Sequence changes in a minibinder against a bacterial CBS domain-containing protein

The target was a bacterial CBS domain-containing protein: MNIAYFLLPKSRTAYLYDDYTVRQGLEKMRYHGYAAIPVISRDGKYVGTVSEGDFLWSLLSDEGGRRATRSLKDLEKLRVRDIFCEDNAPPVGITVSMEELLTSAMNQNFVPVVDDLENFIGIITRKDIIRYFAEQQNPSAATQRMRKIV

The starting design was this 94-residue minibinder: SSFAEIKEAMDEAEEELKAAGDKLSDKEKAKILAKAFLAVIVDILADKSLSSEEMDERFEYLLRLMRRIERRVGLSNKLVIKYLNEFAKEVFGQ

Computed backbone of the complex, before any changes:
Amino acid sequence: MNIAYFLLPKSRTAYLYDDYTVRQGLEKMRYHGYAAIPVISRDGKYVGTVSEGDFLWSLLSDEGGRRATRSLKDLEKLRVRDIFCEDNAPPVGITVSMEELLTSAMNQNFVPVVDDLENFIGIITRKDIIRYFAEQQNPSAATQRMRKIV
Amino acid sequence: SSFAEIKEAMDEAEEELKAAGDKLSDKEKAKILAKAFLAVIVDILADKSLSSEEMDERFEYLLRLMRRIERRVGLSNKLVIKYLNEFAKEVFGQ
Repeated sequence: MNIAYFLLPKSRTAYLYDDYTVRQGLEKMRYHGYAAIPVISRDGKYVGTVSEGDFLWSLLSDEGGRRATRSLKDLEKLRVRDIFCEDNAPPVGITVSMEELLTSAMNQNFVPVVDDLENFIGIITRKDIIRYFAEQQNPSAATQRMRKIV
Repeated sequence: SSFAEIKEAMDEAEEELKAAGDKLSDKEKAKILAKAFLAVIVDILADKSLSSEEMDERFEYLLRLMRRIERRVGLSNKLVIKYLNEFAKEVFGQ
């Protein structure tokens, strides 16, 4: 199966730049209604994925790592690059199998896709992966193969 | 594949892992959890009464249950995912 069929390309995908302020990032996420969104660098490299939780956590911390309430003005000082944990949504390459996509989707609502130079080229949603397996699989055969795994 | 059925299946797997205790290695425990998780995935995908949205809701619930079980029995998510990937290739890769 060619994953390009399921790819939501970068041009049709909402994303943040890592140099956005936290306010800019929150506004874009709220405008689109997303719980999580990919982050890229200005030169197009995939940086990571940020969630609403990552933004909320940033409001409870300062540079010293203390738990402290930040003001709304602090949202203009922090950048998206400053608030997320690295490696929380590892990307896949163009040659990924659909089975590997299923396992990658276990911890992610979408799977970021990169090319050989690590440029962000789009995403594959968990819903599209689920649809593929629901439409392409013979339920009786899958159930029978499950029984053979001892 | 109701939420109650999903919970019951995963509770059974958790009880098996707890009963095994130190008798099974982390590898063996991870395989048990991965098999149980994959069996539920197959059941959800086979349920023609579910929309894609309803399937995704059940997957989200299932993922939360798996993470809770992993924490309670002390299993690495990385290890469970490793065996899940191996088993998924056998079930779906044909």

Nothing was tested at the bench; all structures and all effects on binding were a model's predictions.

The first mutant, F87R, ranked lower than the starting design. Phe87, on the binder's fourth helix, had rested against the target's Ile149, and with arginine there the model could not place the binder reliably. Trading an aromatic ring for a charged group probably left that aliphatic side chain without a suitable partner. The starting design remained the incumbent.

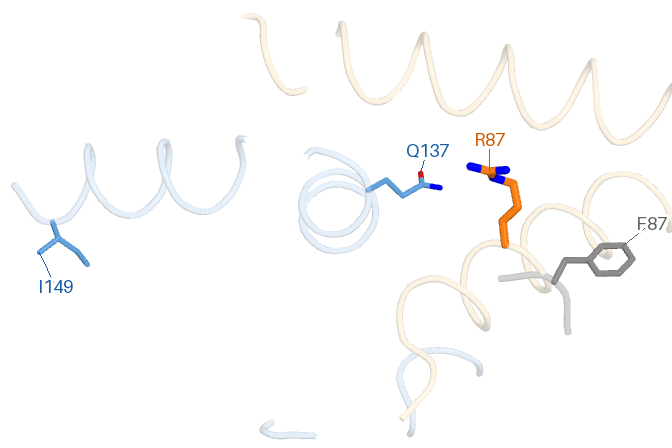
F87R is shown with the old side chain in gray, the new one in orange, and target residues Gln137 and Ile149 in blue. These views use one predicted model apiece and draw its polar contacts as dashes; the description keeps to bonds found in a majority of the models.

D56E, on the third helix, ranked about level with the incumbent and was not kept. The binder's Asp56 had formed a salt bridge with target Arg126 while lying against Lys127 and Ile130. The longer glutamate preserved the packing but lost the bridge, and binder Glu53 also lost its pairing with target Lys127. The contacts did not explain why these losses cost so little.

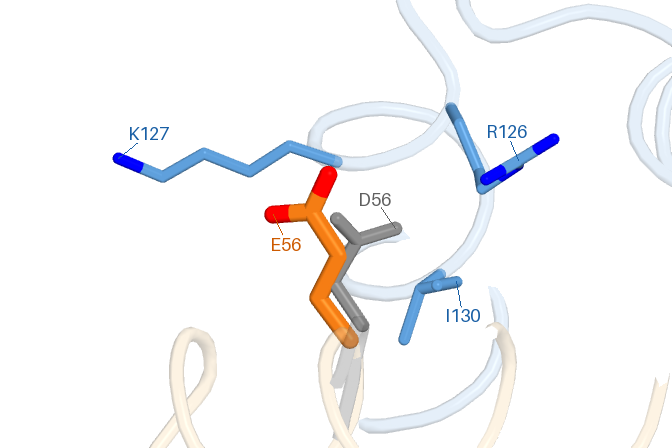
D56E is shown beside target residues Arg126, Lys127 and Ile130.

L45W gave a predicted loss. Leu45, on the binder's second helix, had sat against the target's Phe133 and Ala134, whereas the mutant had no dependable docked structure. Tryptophan is also hydrophobic, so its size and shape were the likelier problem against this target helix.

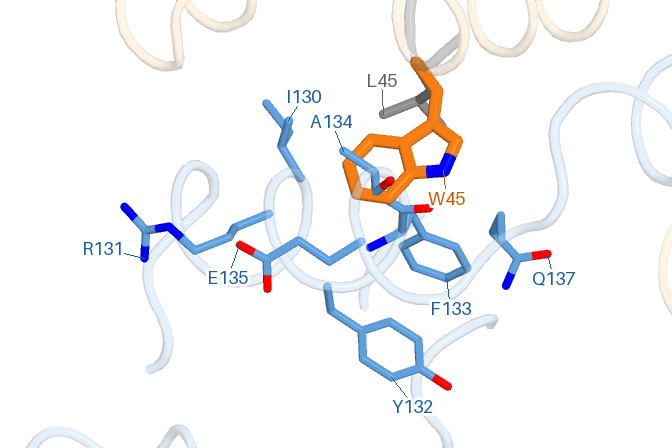
L45W is overlaid on the earlier design's pose, near target residues including Ile130, Phe133 and Ala134.

A46M, one position along, made a poorer predicted binder. The binder's Ala46 had touched target Pro139, and methionine left the binding mode uncertain. A spot close enough for a methyl group to make contact may have had little room for a long side chain.

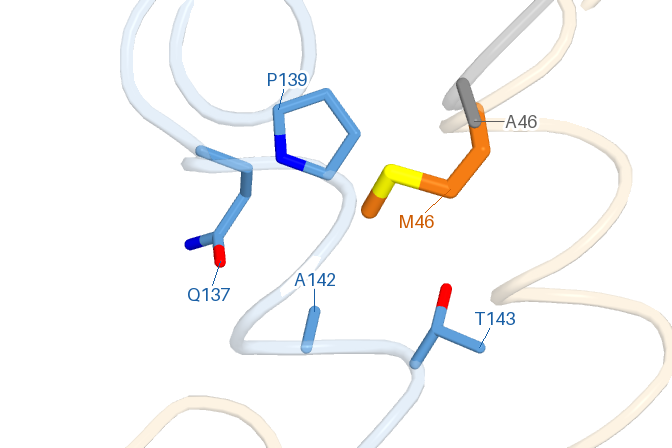
A46M appears with target residues Gln137, Pro139, Ala142 and Thr143.

N85L ranked worse than the incumbent. On the binder's fourth helix, Asn85 had both packed against and hydrogen bonded to target Thr103. The mutant yielded no trustworthy complex. Leucine is similar in size but its side chain cannot hydrogen bond, which suggested that the polar amide mattered here.

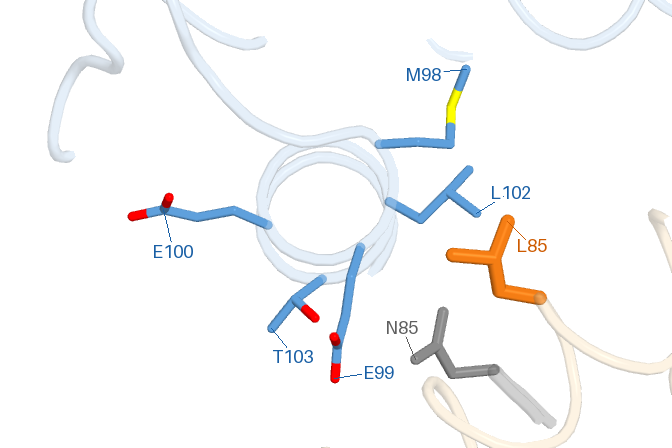
N85L is drawn among target residues including Glu99, Leu102 and Thr103.

I41M+E53I brought a predicted loss. Binder Ile41, on the second helix, had leaned on target Met106, and binder Glu53, on the third, had paired with target Lys127. The model found no convincing placement for the mutant. Either the more flexible methionine or the missing negative charge could have been responsible, since neither change was tried alone.

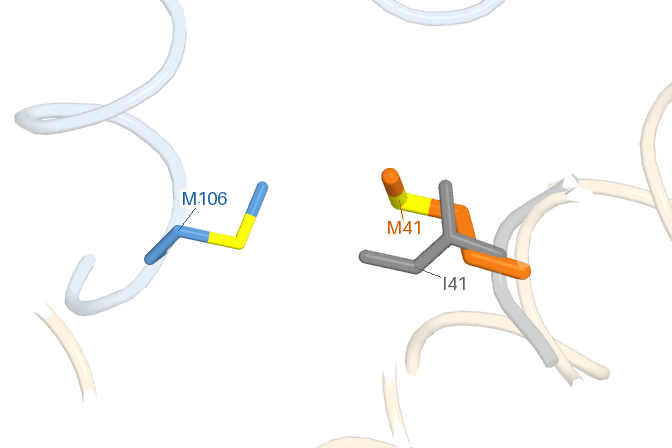
The I41M change is shown next to target Met106.

A88I ranked higher and became the incumbent. Ala88, on the binder's fourth helix, had only grazed the target's Glu99 and Thr103. Isoleucine packed against both and reached Leu102 as well, while binder Leu45 picked up target Ile130. The branched hydrocarbon seemed to fill a space along the target helix that alanine had left open.

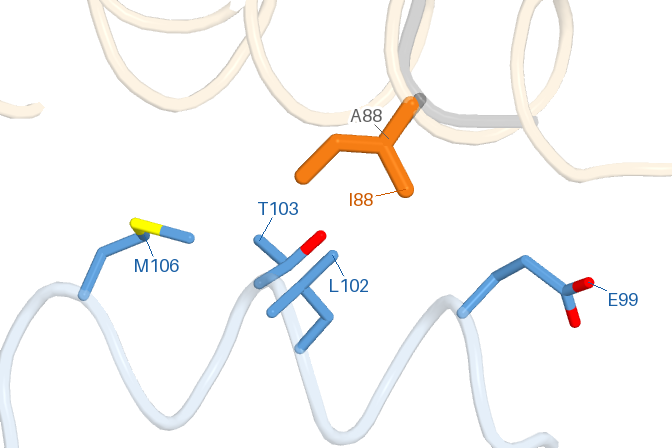
A88I is shown with target residues Glu99, Leu102, Thr103 and Met106.

Adding G93N to that design produced a poorer predicted binder. Gly93, in the binder's C-terminal loop, had been in marginal contact with target Glu99, and asparagine merely brushed target Arg145 instead. Binder Val42 and Phe92 gained packing on target Thr143 and Ala142, respectively, so the contacts offered no clear reason for the drop. Glycine's backbone freedom may have suited the end of the helix.

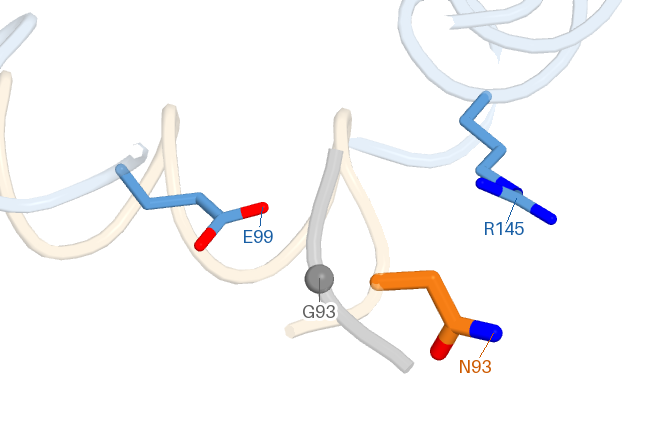
G93N appears alongside target residues Glu99 and Arg145.

E53D+I81L left the ranking essentially unchanged, and the incumbent stayed. Binder Asp53 held the salt bridge to target Lys127 but gave up glutamate's packing against it. On the binder's fourth helix, Ile81 had skimmed target Thr103, Met106 and Asn107, while leucine settled against Asn107. Binder Glu60 also added packing on target Arg126. These small shifts may have offset one another.

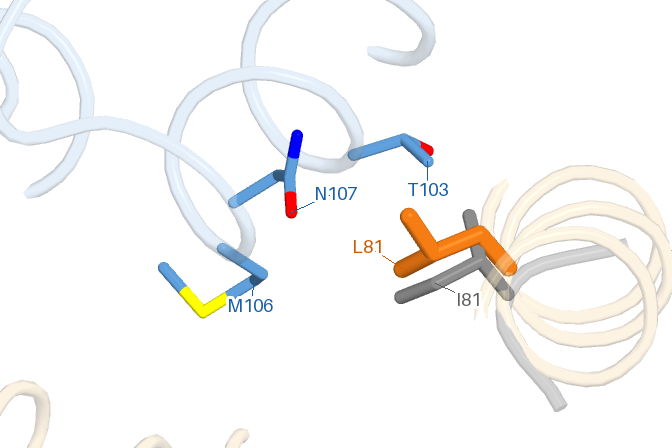
The I81L change is drawn with target residues Thr103, Met106 and Asn107.

I88R caused a large predicted loss. The binder's Ile88 had fitted against target Glu99, Leu102 and Thr103, and arginine gave no reliable complex. Although Glu99 offered an opposite charge nearby, the likely cost of burying a long, charged side chain beside Leu102 appeared to outweigh it.

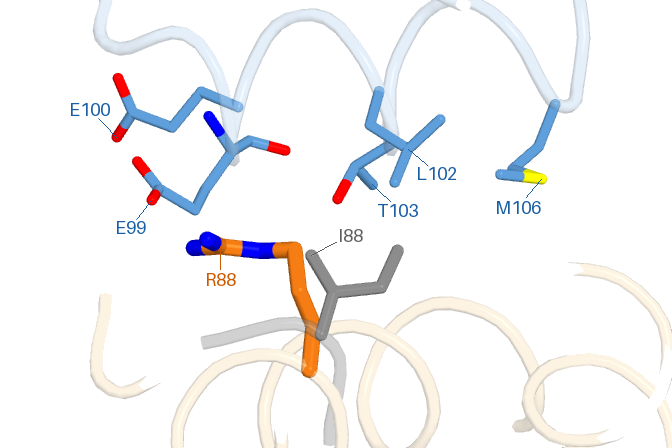
I88R is laid onto the earlier design's pose, with target residues Glu99, Glu100, Leu102, Thr103 and Met106.

S52E+I88Y ranked far lower, with no settled binding mode. Ser52, on the binder's third helix, had been just within reach of target Lys127 and Arg131, where an acid would seem reasonable. That made tyrosine the more natural suspect, since it put a rigid ring and a hydroxyl where isoleucine had met target Leu102, but the two effects could not be separated.

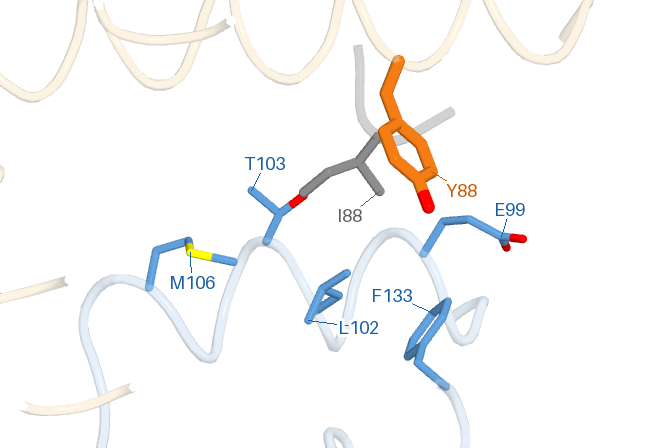
The I88Y change is overlaid on the earlier design's pose, with target residues Glu99, Leu102, Thr103, Met106 and Phe133.

E53D by itself was neutral in the ranking and was not adopted. The binder's shorter acid again kept the salt bridge to target Lys127 and shed the packing, suggesting that glutamate's extra methylene contributed little.

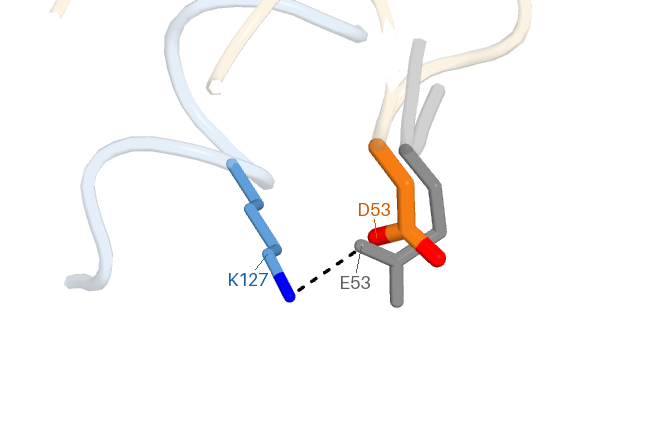
E53D is shown beside target Lys127.

V91D made a much poorer predicted binder. Val91, late in the binder's fourth helix, had nestled against target Ala142, Arg145 and Met146, with its backbone hydrogen bonded to Arg145. The aspartate mutant could not be docked with confidence. A carboxylate probably paid too much for losing its water on this largely nonpolar patch, even with an arginine close by.

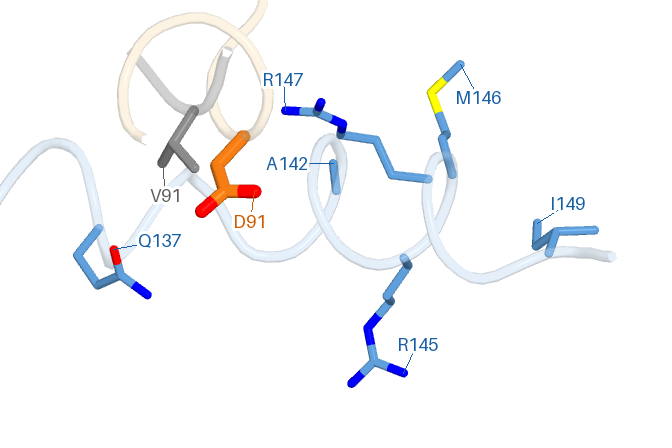
V91D is drawn among target residues including Ala142, Arg145, Met146 and Ile149.

S52V+E53D delivered a predicted gain, and both changes joined A88I in the incumbent. Binder Val52 packed against target Lys127 and Arg131, which serine had scarcely reached, and binder Asp53 kept the bridge to Lys127. Because E53D alone had been neutral, valine was the probable source of the gain, perhaps by covering the hydrocarbon stems of those basic side chains, though it was never tried alone.

Elsewhere, binder Arg67 gained a hydrogen bond to the backbone of target Met106, binder Ile81 gained packing on target Thr103, and binder Asn85 shifted its packing from Thr103 to Glu99. Binder Ile41 and Leu45 lost their respective contacts with target Met106 and Ile130.

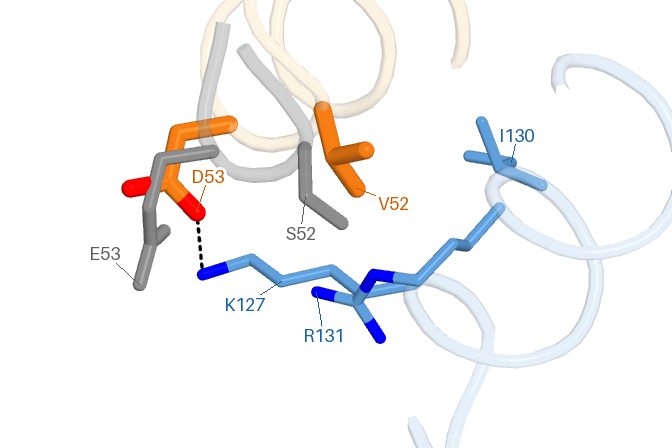
S52V+E53D is shown with target residues Lys127, Ile130 and Arg131.

A39M+D56H ranked far worse than this incumbent. Ala39, on the binder's second helix, had lightly touched target Met146, while binder Asp56 had bridged to target Arg126 and lain against Lys127 and Ile130. No credible complex emerged. Removing an acid from that basic patch, crowding Met146, or both could have accounted for it.

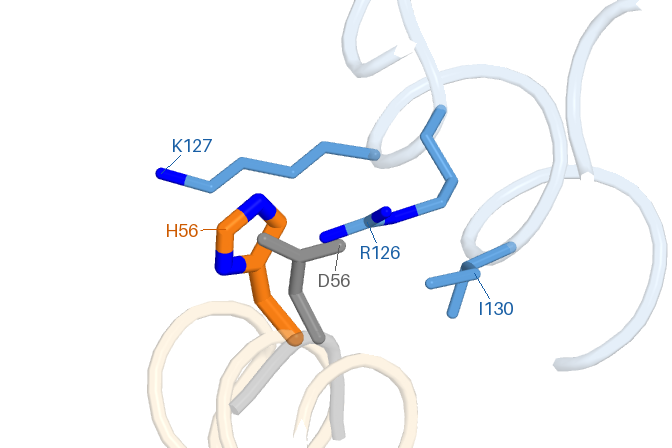
The D56H change is laid onto the earlier design's pose, near target residues Arg126, Lys127 and Ile130.

L63Q was a better predicted binder and was carried forward. Leu63, on the binder's third helix, had simply rested on target Met106. Glutamine retained that contact, extended it to target Asn107, and hydrogen bonded to target Arg126 and the backbone of Ala105 and Met106. Its amide apparently satisfied polar groups at the end of the target helix that leucine could not.

Around it, binder Arg67 moved its hydrogen bond from the backbone of target Met106 to that of Asn107, and binder Asn77 also bonded to Asn107. Binder Ile41 regained target Met106, while binder Ile81 lost its packing on target Thr103 and Met106.

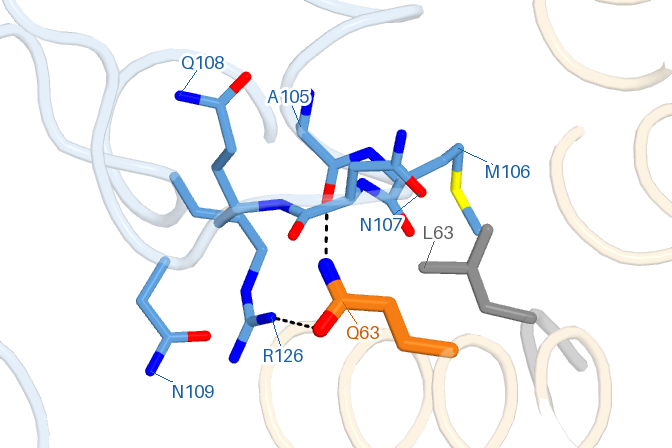
L63Q appears with target residues Ala105 through Asn109 and Arg126.

I88W ranked lower and was set aside. The binder's tryptophan still contacted target Leu102, but exchanged isoleucine's Glu99 and Thr103 for Met106 and Phe133. Meanwhile binder Phe92 lost target Leu102, and binder Gln63 lost its packing on target Asn107. The site seemed able to admit a large ring, though at the expense of neighboring contacts.

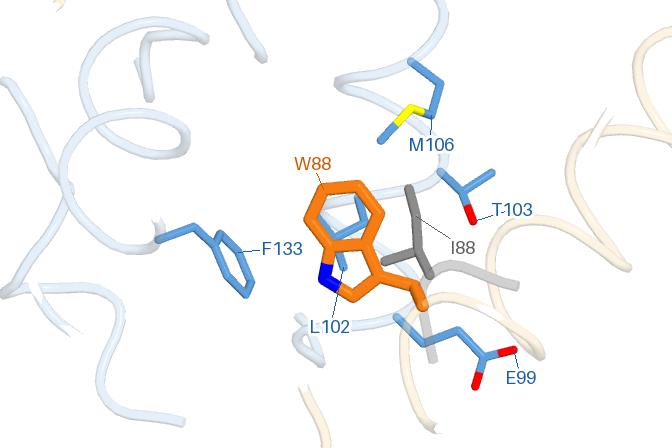
I88W is shown among target residues Glu99, Leu102, Thr103, Met106 and Phe133.

The best design overall was S52V+E53D+L63Q+A88I, which ranked far higher than the start and had a confidently predicted interface.

Its sequence was: SSFAEIKEAMDEAEEELKAAGDKLSDKEKAKILAKAFLAVIVDILADKSLSVDEMDERFEYLQRLMRRIERRVGLSNKLVIKYLNEFIKEVFGQ

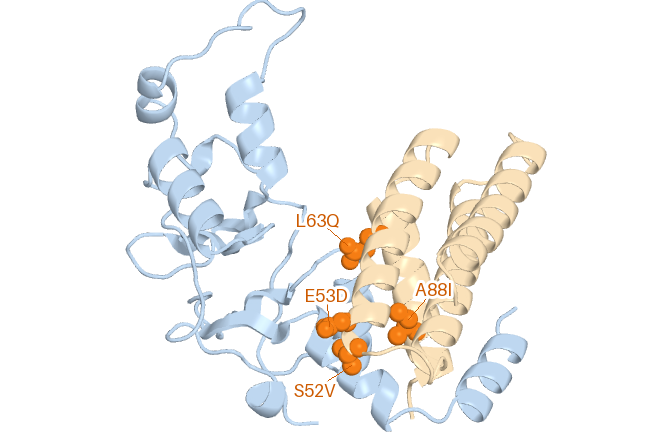
The whole final complex is shown with the target in pale blue, the binder in pale orange, and side chains that differ from the start as orange spheres.

Taken together, the predictions favored a closely fitted nonpolar surface. Binder position 88 did best with isoleucine against target Glu99, Leu102 and Thr103. Binder Leu45 by target Phe133, Ala46 by Pro139, Phe87 by Ile149, and Val91 by Ala142 and Met146 each outranked the bulkier or charged replacement tried. Binder Ile41, Phe59 and Leu84 surrounded target Met106, although their individual contributions were not isolated. At binder position 52, a small hydrophobe appeared to suit the stems of target Lys127 and Arg131.

The predictions also favored polar side chains where the target offered partners: the binder's Gln63 for the target backbone at Ala105 and Met106, and its Asn85 for target Thr103. Acids at binder positions 53, 56 and 60 faced target Arg126 and Lys127, with aspartate and glutamate ranking alike at 53 and 56, and both double mutants that removed one of those acids ranked lower. The changes to avoid, by these predictions, were charge on the nonpolar contacts at binder positions 87, 88 and 91, extra bulk at 45 and 46, a large aromatic ring at 88, and loss of the hydrogen bond at 85.